The target is a LuxR family transcriptional regulator from Burkholderiales.

Target sequence: MNVLMVDDHVMFLQGIKNLLSVLVPELRVETAGDIAHAAQLVQATDFDLVLLDWHLNATDGAESIRLLRETGCTARVVVLSGETSAALIRQSVELGAAGFIPKMYSSEMMVAALRHVLAGRIFLPSETSQAHWEEVAPAVDPRVAGLTARQMDVYRAAARGLPNKLIARQLNIAESTVKAHLTAVYGALGVRNRTEAAYQASREGLRID

Starting binder: NSSAEIEEELEEIFARMEKEMYDVLDDLVDESPELGLSEKDLEEISEDMGRGFLAVRERSMEAARAAQ

A model of the two together, with the target as the first chain:
């Protein structure tokens, strides 16, 4: 599967690329910092999925989608946006987007959304507090639903294979706190150790996520 | 059931190997300034070793199940 990411935010691109590499190890991911570069890439490669930043430089997402389609891109397009509104979500759907993912999602929600769109499903978030969009709630493994955000962060890093001391450094917490979080994660998953937890994450494609 | 016993023995072996591997990786983190290893280098090394270990475990467990 070939995925194109179009975003001018280097840190966000790297974060999503790392998540995708865990989700589907054989995934081929290319990145573009602007729509002109994205157009060149779609001419050279048939992509299955495009993750497109709605606020890409001076070009809005509607124009970006049109330009990609005119260049011959037949990929499913999923919009990424730091702005989340019912109007923007609706506009994305009207343009034929296969999904809309808020950039401000937690790591857990981002992984769930990416799993959904990688499986070929439509993903739409809940609107703001005035609307209930139950159809956008992704399926989450019940065993990880009770983990705190910090426990989930530790689990993701451990599933990547990072040692406890590196996890502690990156999350700016004590190594003993990392160990305590992992113990809680193993209990919730019904596994005995890190390898079993990572195997489950790899096999299920990110229910852990 | 002998296949269930084989799988459990393999899981115990891999648990010991996992502990040894992560003890080495923790030492590498401590030694990283002396070795000139960046945090990115540590991430890449750790991810490669972890991924390789998981792949070996998966193949070994699949082979044990197939031998039933």
């Amino acid at each position: 599967m070939n995925v194109l990411m179009v975003d001018d935010h280097v840190m966000f691109l790297q974060g999503i690329k790392n998540l995708l590499s865990v989700l589907v190890p054989e995934l081929r991911v290319e990145t573009a910092g602007d729509i002109a570069h994205a157009a060149q890439l779609v001419q050279a490669t048939d992509f299955d999925l495009v993750l497109l930043d709605w606020h890409l430089n001076a070009t809005d997402g509607a124009e970006s989608i049109r330009l990609l389609r005119e260049t011959g891109c037949t990929a499913r397009v999923v919009v990424l946006s730091g702005e989340t509104s019912a109007a923007l979500i609706r506009q994305s759907v009207e343009l034929g987007a296969a999904g809309f993912i808020p950039k401000m999602y937690s790591s857990e929600m981002m992984v769930a959304a990416l799993r959904h769109v990688l499986a070929g499903r439509i993903f739409l978030p809940s609107e703001t507090s005035q609307a209930h969009w139950e159809e956008v709630a992704p399926a989450v493994d019940p065993r990880v639903a009770g983990l705190t955000a910090r426990q989930m962060d530790v689990y993701r890093a451990a599933a990547r294979g990072l040692p406890n001391k590196l996890i502690a450094r990156q999350l700016n917490i004590a190594e003993s706190t990392v160990k305590a979080h992992l113990t809680a994660v193993y209990g919730a998953l019904g596994v005995r150790n890190r390898t079993e937890a990572a195997y489950q994450a790899s096999r299920e494609g990110l229910r852990i996520d | 059931n002998s296949s269930a016993e084989i799988e459990e023995e393999l899981e115990e072996i891999f648990a010991r190997m996992e502990k040894e591997m992560y003890d080495v990786l923790d030492d590498l983190v401590d030694e990283s300034p002396e070795l000139g290893l960046s945090e990115k280098d540590l991430e890449e090394i750790s991810e490669d070793m972890g991924r390789g270990f998981l792949a070996v475990r998966e193949r070994s467990m699949e082979a044990a199940r197939a031998a039933q």

Nothing here has been measured: every structure and every outcome is a computed prediction.

Q: What do E11R and R57F do together? Binder E11 forms a salt bridge with target R192 but lies near the like-charged E196, while binder R57 rests against target T195.

A: The modelled interface improves greatly, and this mutant becomes the working design. R11 now pairs with target E196, at the price of sitting near R192, and F57 covers target Y199 as well as T195. Binder M61 also reaches Y199, and binder E39 hydrogen-bonds to target Q170. The added nonpolar packing plausibly helps, though neither mutation is tested alone.

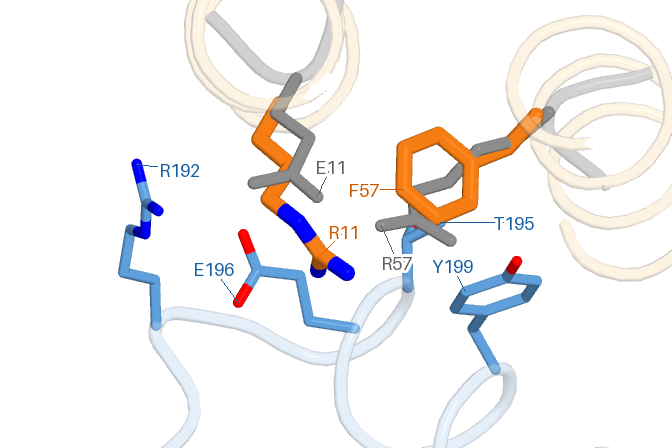
E11R and R57F, with old side chains in gray, new ones in orange, and target R192, T195, E196 and Y199 in blue. These views use one predicted model apiece and draw its polar contacts as dashes; only those that persist from model to model count as bonds in the text.

Q: Binder F57 lies against target T195 and Y199. What follows from adding a hydroxyl with F57Y?

A: The mutation is predicted to be neutral, so F57 stays. Tyrosine touches the same residues, suggesting that either ring serves. Binder R11 loses its salt bridge to target E196, while binder R65 gains contact with Y199.

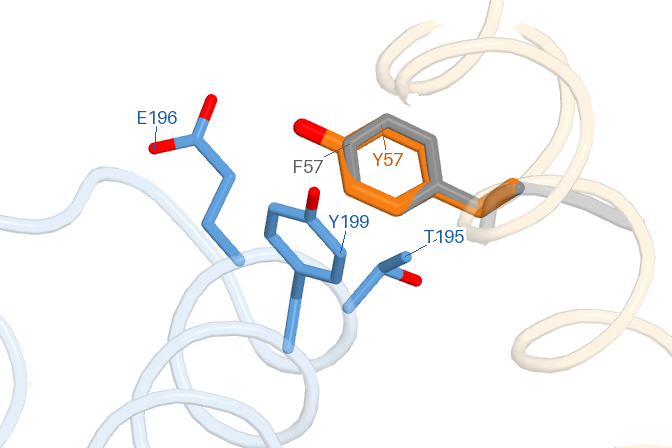
F57Y with target T195, E196 and Y199.

Q: How does E47D with R65E fare? Binder E47 lies along target R160 in a salt bridge, and binder R65 hydrogen-bonds to target Y199 near the like-charged R203.

A: The mutant is predicted to bind worse and is dropped. E65 gains a salt bridge to R203, but the shorter D47 hardly reaches R160, and binder E39 loses its hydrogen bond to target Q170. Losing the R160 pairing may outweigh the new one.

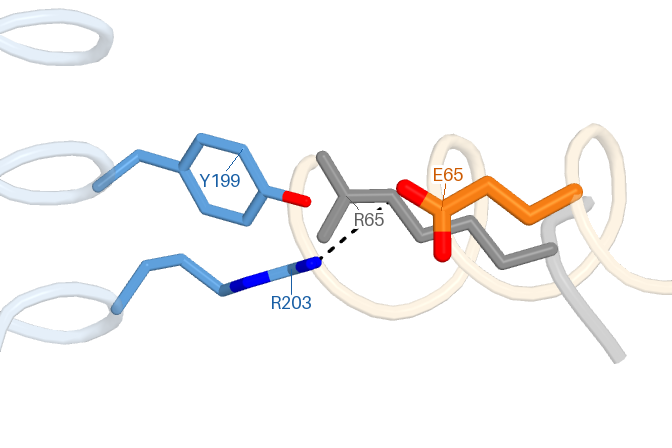
R65E with target Y199 and R203.

Q: What about E18H with F53W? Binder E18 touches target N193 and R194 and hydrogen-bonds to both the backbone and side chain of T195, which binder F53 also contacts.

A: The modelled interface deteriorates sharply, and neither mutation is kept. H18 loses the backbone hydrogen bond, while W53 still touches T195. A carboxylate probably suits that backbone better, although the bulk of tryptophan could also be responsible.

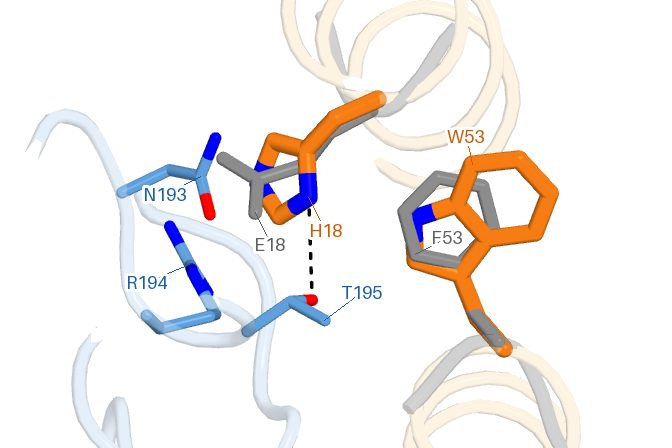
E18H and F53W with target N193, R194 and T195, the old binder overlaid on the new pose.

Q: What if E18D shortens the binder acid that holds target T195?

A: The change is predicted to be neutral, and E18 remains. D18 gives up contact with target R194 but keeps both hydrogen bonds to T195, so the acidic group seems to matter more than its reach.

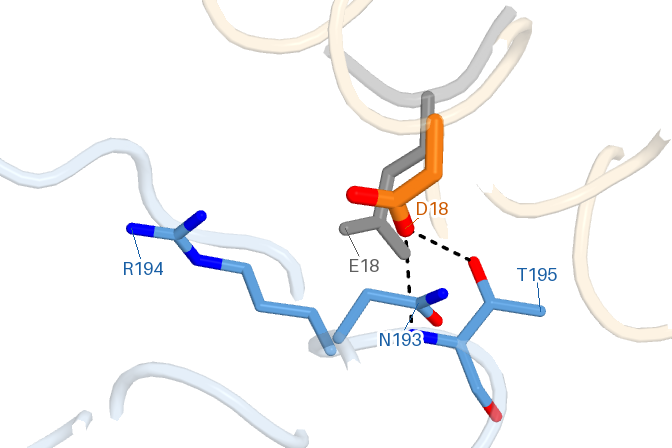
E18D with target N193, R194 and T195.

Q: What comes of E12Y with E39S? Binder E12 only grazes target R192, whereas binder E39 lies against target L166 and Q170 and hydrogen-bonds to the latter.

A: This mutant is inferior by the score and is set aside. Y12 stays marginal, S39 nearly loses touch with L166 and Q170, and the salt bridge from binder R11 to target E196 disappears. Serine may be too small to cover L166, but its effect is not isolated.

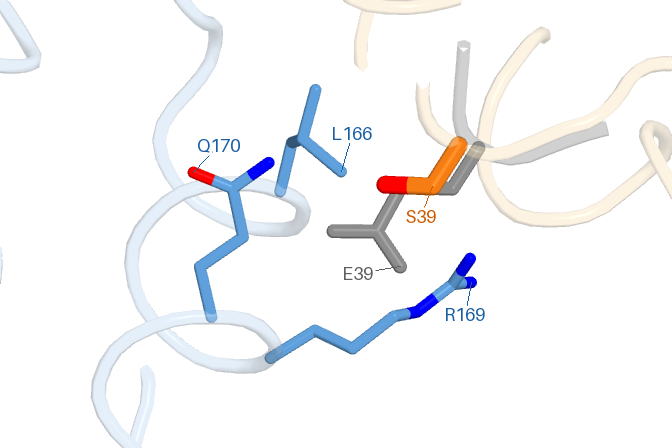
E39S with target L166, R169 and Q170.

Q: Binder Y22 contacts target G161, P163 and R194, with a hydrogen bond to the G161 backbone, and binder L54 contacts target A198 and Y199. What do Y22W and L54F do?

A: Predicted binding is about the same, and the working design stands. Both larger residues keep their packing partners, though W22 lacks the hydrogen bond and several other contacts shift. Both sites appear to tolerate extra bulk.

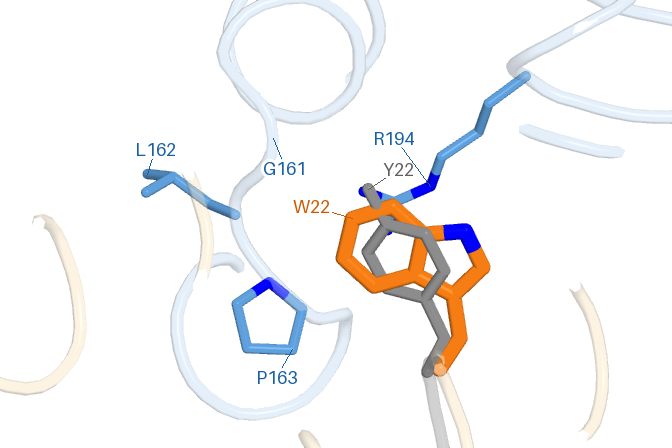
Y22W with target G161, L162, P163 and R194.

Q: Binder E58 leans on target Y199 and hydrogen-bonds to target S202. What is the effect of E58S?

A: It is predicted to be strongly deleterious, and E58 is retained. The mutant cannot be placed reliably on the target. This working design may depend on the contacts of E58, but without a trustworthy structure the cause stays open.

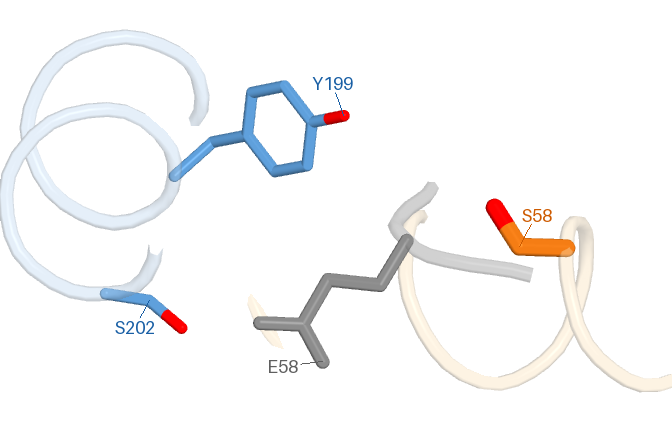
E58S overlaid on the earlier pose, with target Y199 and S202.

Q: Binder D30 sits against target K165 in a salt bridge. How does D30T compare?

A: It is level by the score and is not adopted. T30 scarcely contacts K165, so this salt bridge seems to contribute little, as is common for charge pairs exposed to water.

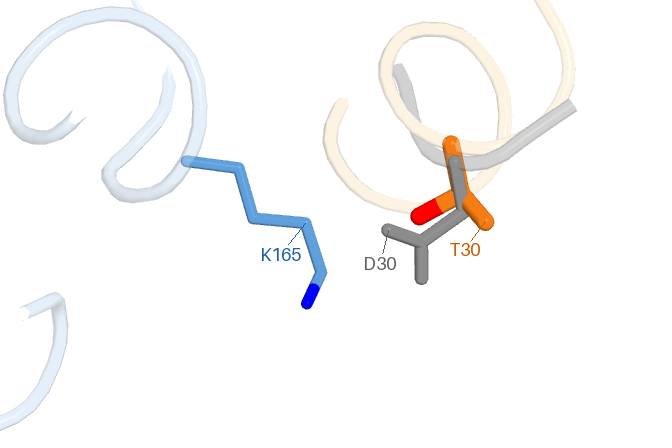
D30T with target K165.

Q: Binder E47 pairs with target R160. What happens when E47Q keeps its length but removes its charge?

A: The mutant is predicted to bind far worse and is discarded. No dependable arrangement of the complex emerges. Taken with the mutant containing E47D, this suggests that R160 needs a partner with both negative charge and the reach of glutamate.

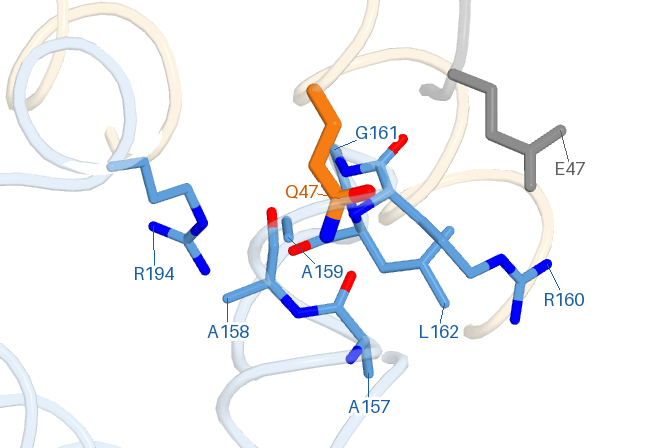
E47Q overlaid on the earlier pose, with target R160 and neighbours including L162 and R194.

Q: Binder E39 contacts target L166 and Q170, and binder F53 contacts target T195. Where do E39D and F53H lead?

A: Together they are predicted to be neutral, and neither is carried forward. D39 keeps L166 and trades Q170 for a salt bridge with target R169, while H53 keeps T195 and adds a hydrogen bond to it. The new polar contacts may offset what is lost.

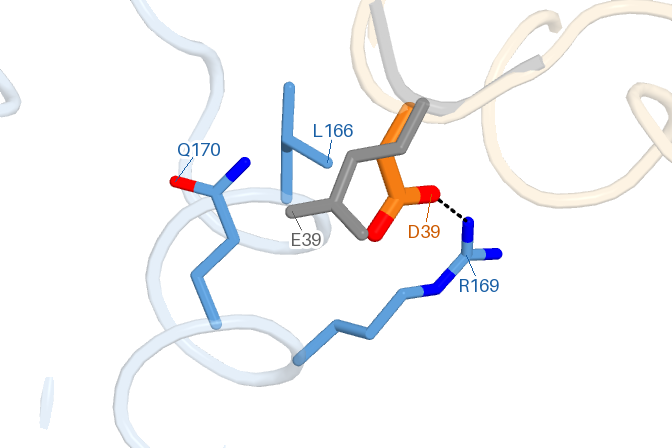
E39D with target L166, R169 and Q170, the old binder overlaid on the new pose.

Q: Binder G50, in the second helix, has no consistent contact with the target. What does G50F do?

A: The modelled interface improves, and F50 joins the working design. Its ring meets target G161, R194, T195 and A198, probably filling space that glycine leaves empty. Replacing glycine may also steady the helix. The gain comes despite the loss of the hydrogen bond from binder E39 to target Q170.

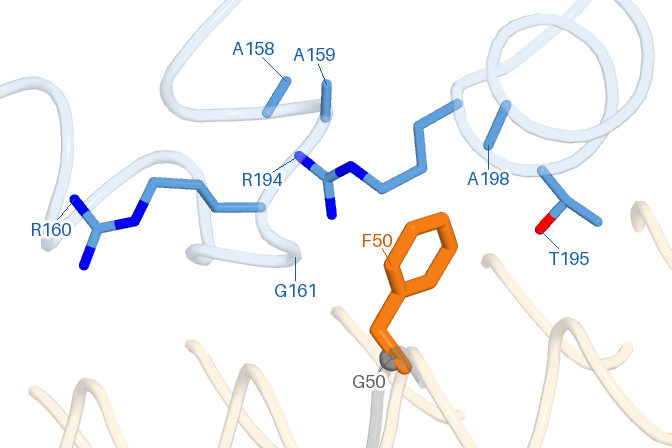
G50F with target residues including G161, R194, T195 and A198.

Q: How does Y22M with K40R perform? Binder Y22 lies against target G161, P163 and R194, while binder K40 has no regular partner on the target.

A: The modelled interface holds steady, so the working design is unchanged. M22 keeps the packing without the hydrogen bond to G161, R40 stays unengaged, and binder E18 gains a hydrogen bond to the backbone of target R194. Packing again looks like the main job of position 22.

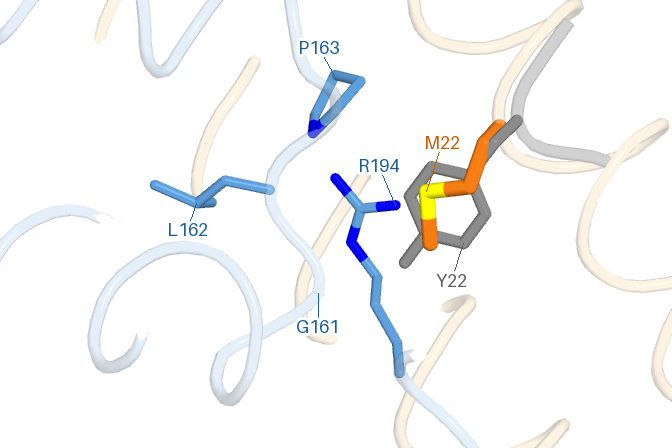
Y22M with target G161, L162, P163 and R194.

Q: Binder D26 hydrogen-bonds to the backbone of target N164 and K165, near the like-charged E175, and binder L42 touches target L166. What results from D26W with L42D?

A: The pair is predicted to be highly deleterious and is rejected, with no credible binding geometry to inspect. Tryptophan cannot accept hydrogen bonds as aspartate does, and D42 would put a charge beside a leucine. Either could account for the loss.

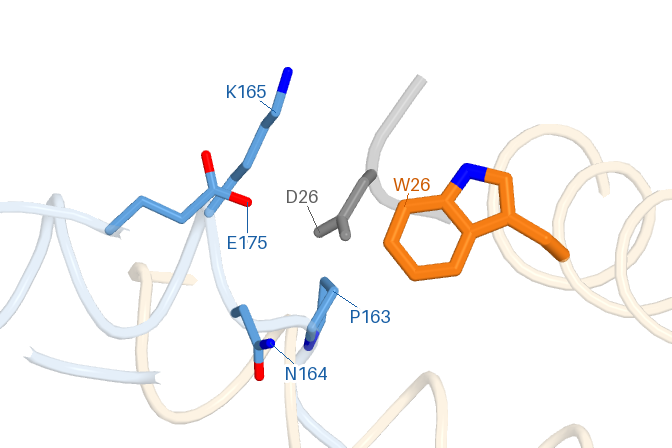
D26W overlaid on the earlier pose, with target P163, N164, K165 and E175.

Q: Neither E44 nor D48 of the binder makes lasting contact with the target. What do E44R and D48T change?

A: They are predicted to be neutral and are left out. The new residues also stay clear of the target, which likely explains the tolerance. Binder D26 loses its hydrogen bond to the backbone of target N164 without evident cost.

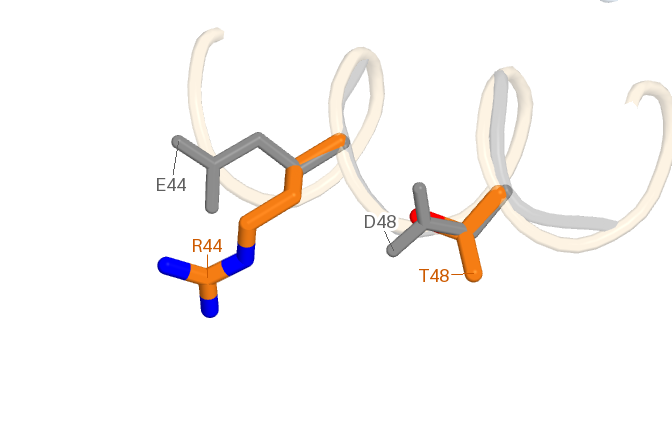
E44R and D48T, with no target residue near enough to draw.

Q: What about E12W with R65H? Binder E12 brushes target R192, and binder R65 hydrogen-bonds to target Y199 while lying against the like-charged R203.

A: The mutant is comparable by the score and is not taken up. W12 settles against R192, H65 loses touch with the target, and the backbone of binder V29 gains a hydrogen bond to target R169. Gains and losses may cancel, or all may be minor.

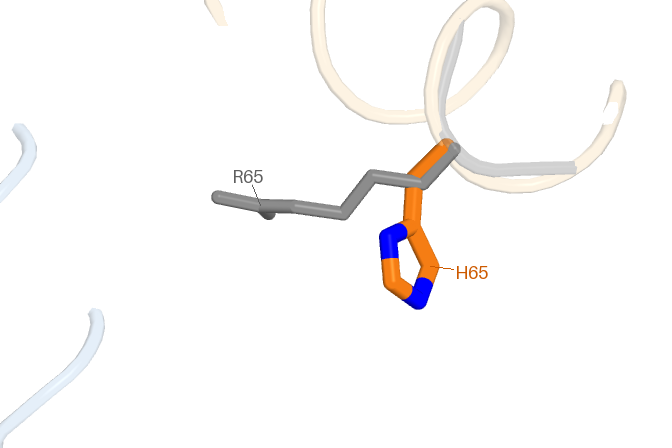
R65H, the old binder overlaid on the new pose, with no target residue near enough to draw.

Q: Binder A15 only skims target N193, and binder E58 rests on target Y199. How does A15G with E58S fare?

A: The mutant is predicted to bind better and becomes the working design. G15 remains marginal and S58 still touches Y199. Binder E62 gains a hydrogen bond to Y199 and a salt bridge with target R203, and binder R11 now leans on target R192. The smaller serine may let E62 approach. Yet E58S alone is strongly deleterious in the earlier design, so its effect seems to depend on F50, G15 or both, in a way the contacts do not explain.

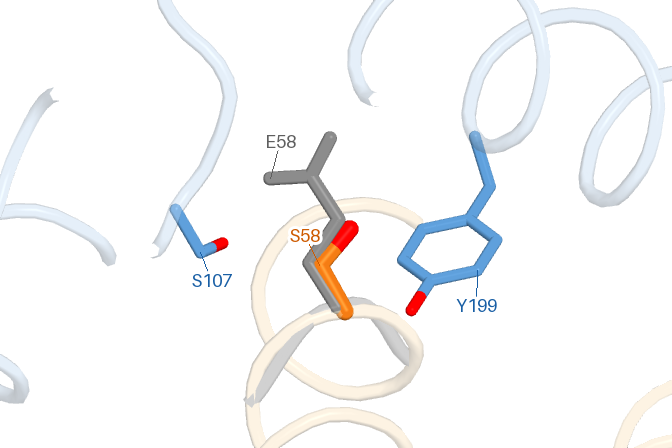
E58S with target S107 and Y199, the old binder overlaid on the new pose.

The best design overall carries E11R, A15G, G50F, R57F and E58S. It is predicted to bind far better than the starting binder, and its interface is modelled with confidence.

Final binder: NSSAEIEEELREIFGRMEKEMYDVLDDLVDESPELGLSEKDLEEISEDMFRGFLAVFSRSMEAARAAQ

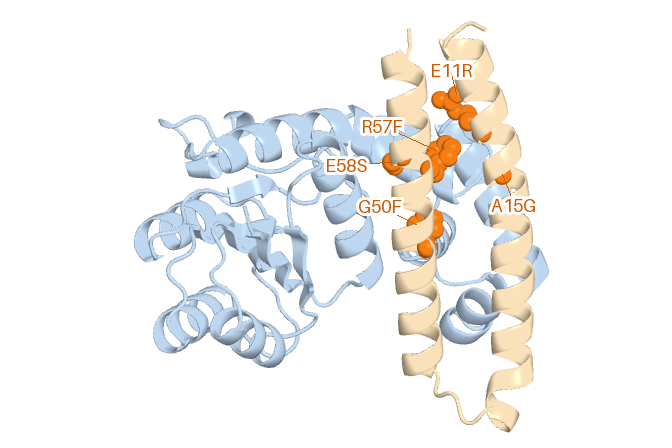
The final complex, with the target in pale blue, the binder in pale orange and side chains that differ from the start as orange spheres.

Against this target, the predictions favor a nonpolar face on the binder's second helix, where F50, F53, L54, F57 and M61 cover target T195, A198 and Y199. The ring at position 50 is the clearest single gain, and either phenylalanine or tyrosine serves at 57. On the first helix, position 22 accepts an aromatic residue or methionine against target G161, P163 and R194.

Around this face, the predictions favor well-placed binder acids: glutamate at 47 for target R160, glutamate or aspartate at 18 for target T195, and probably aspartate at 26 for the backbone at target K165. Binder E62 adds a link to target Y199 and R203, while binder positions 30, 40, 44 and 48 tolerate the substitutions tried.

The clearest change to avoid is removing the charge of binder E47. Paired mutations also argue, less firmly, against shortening it, and against H18, W26, S39, D42 or W53 in the binder. Serine at 58 is favored only in the design that also carries F50 and G15.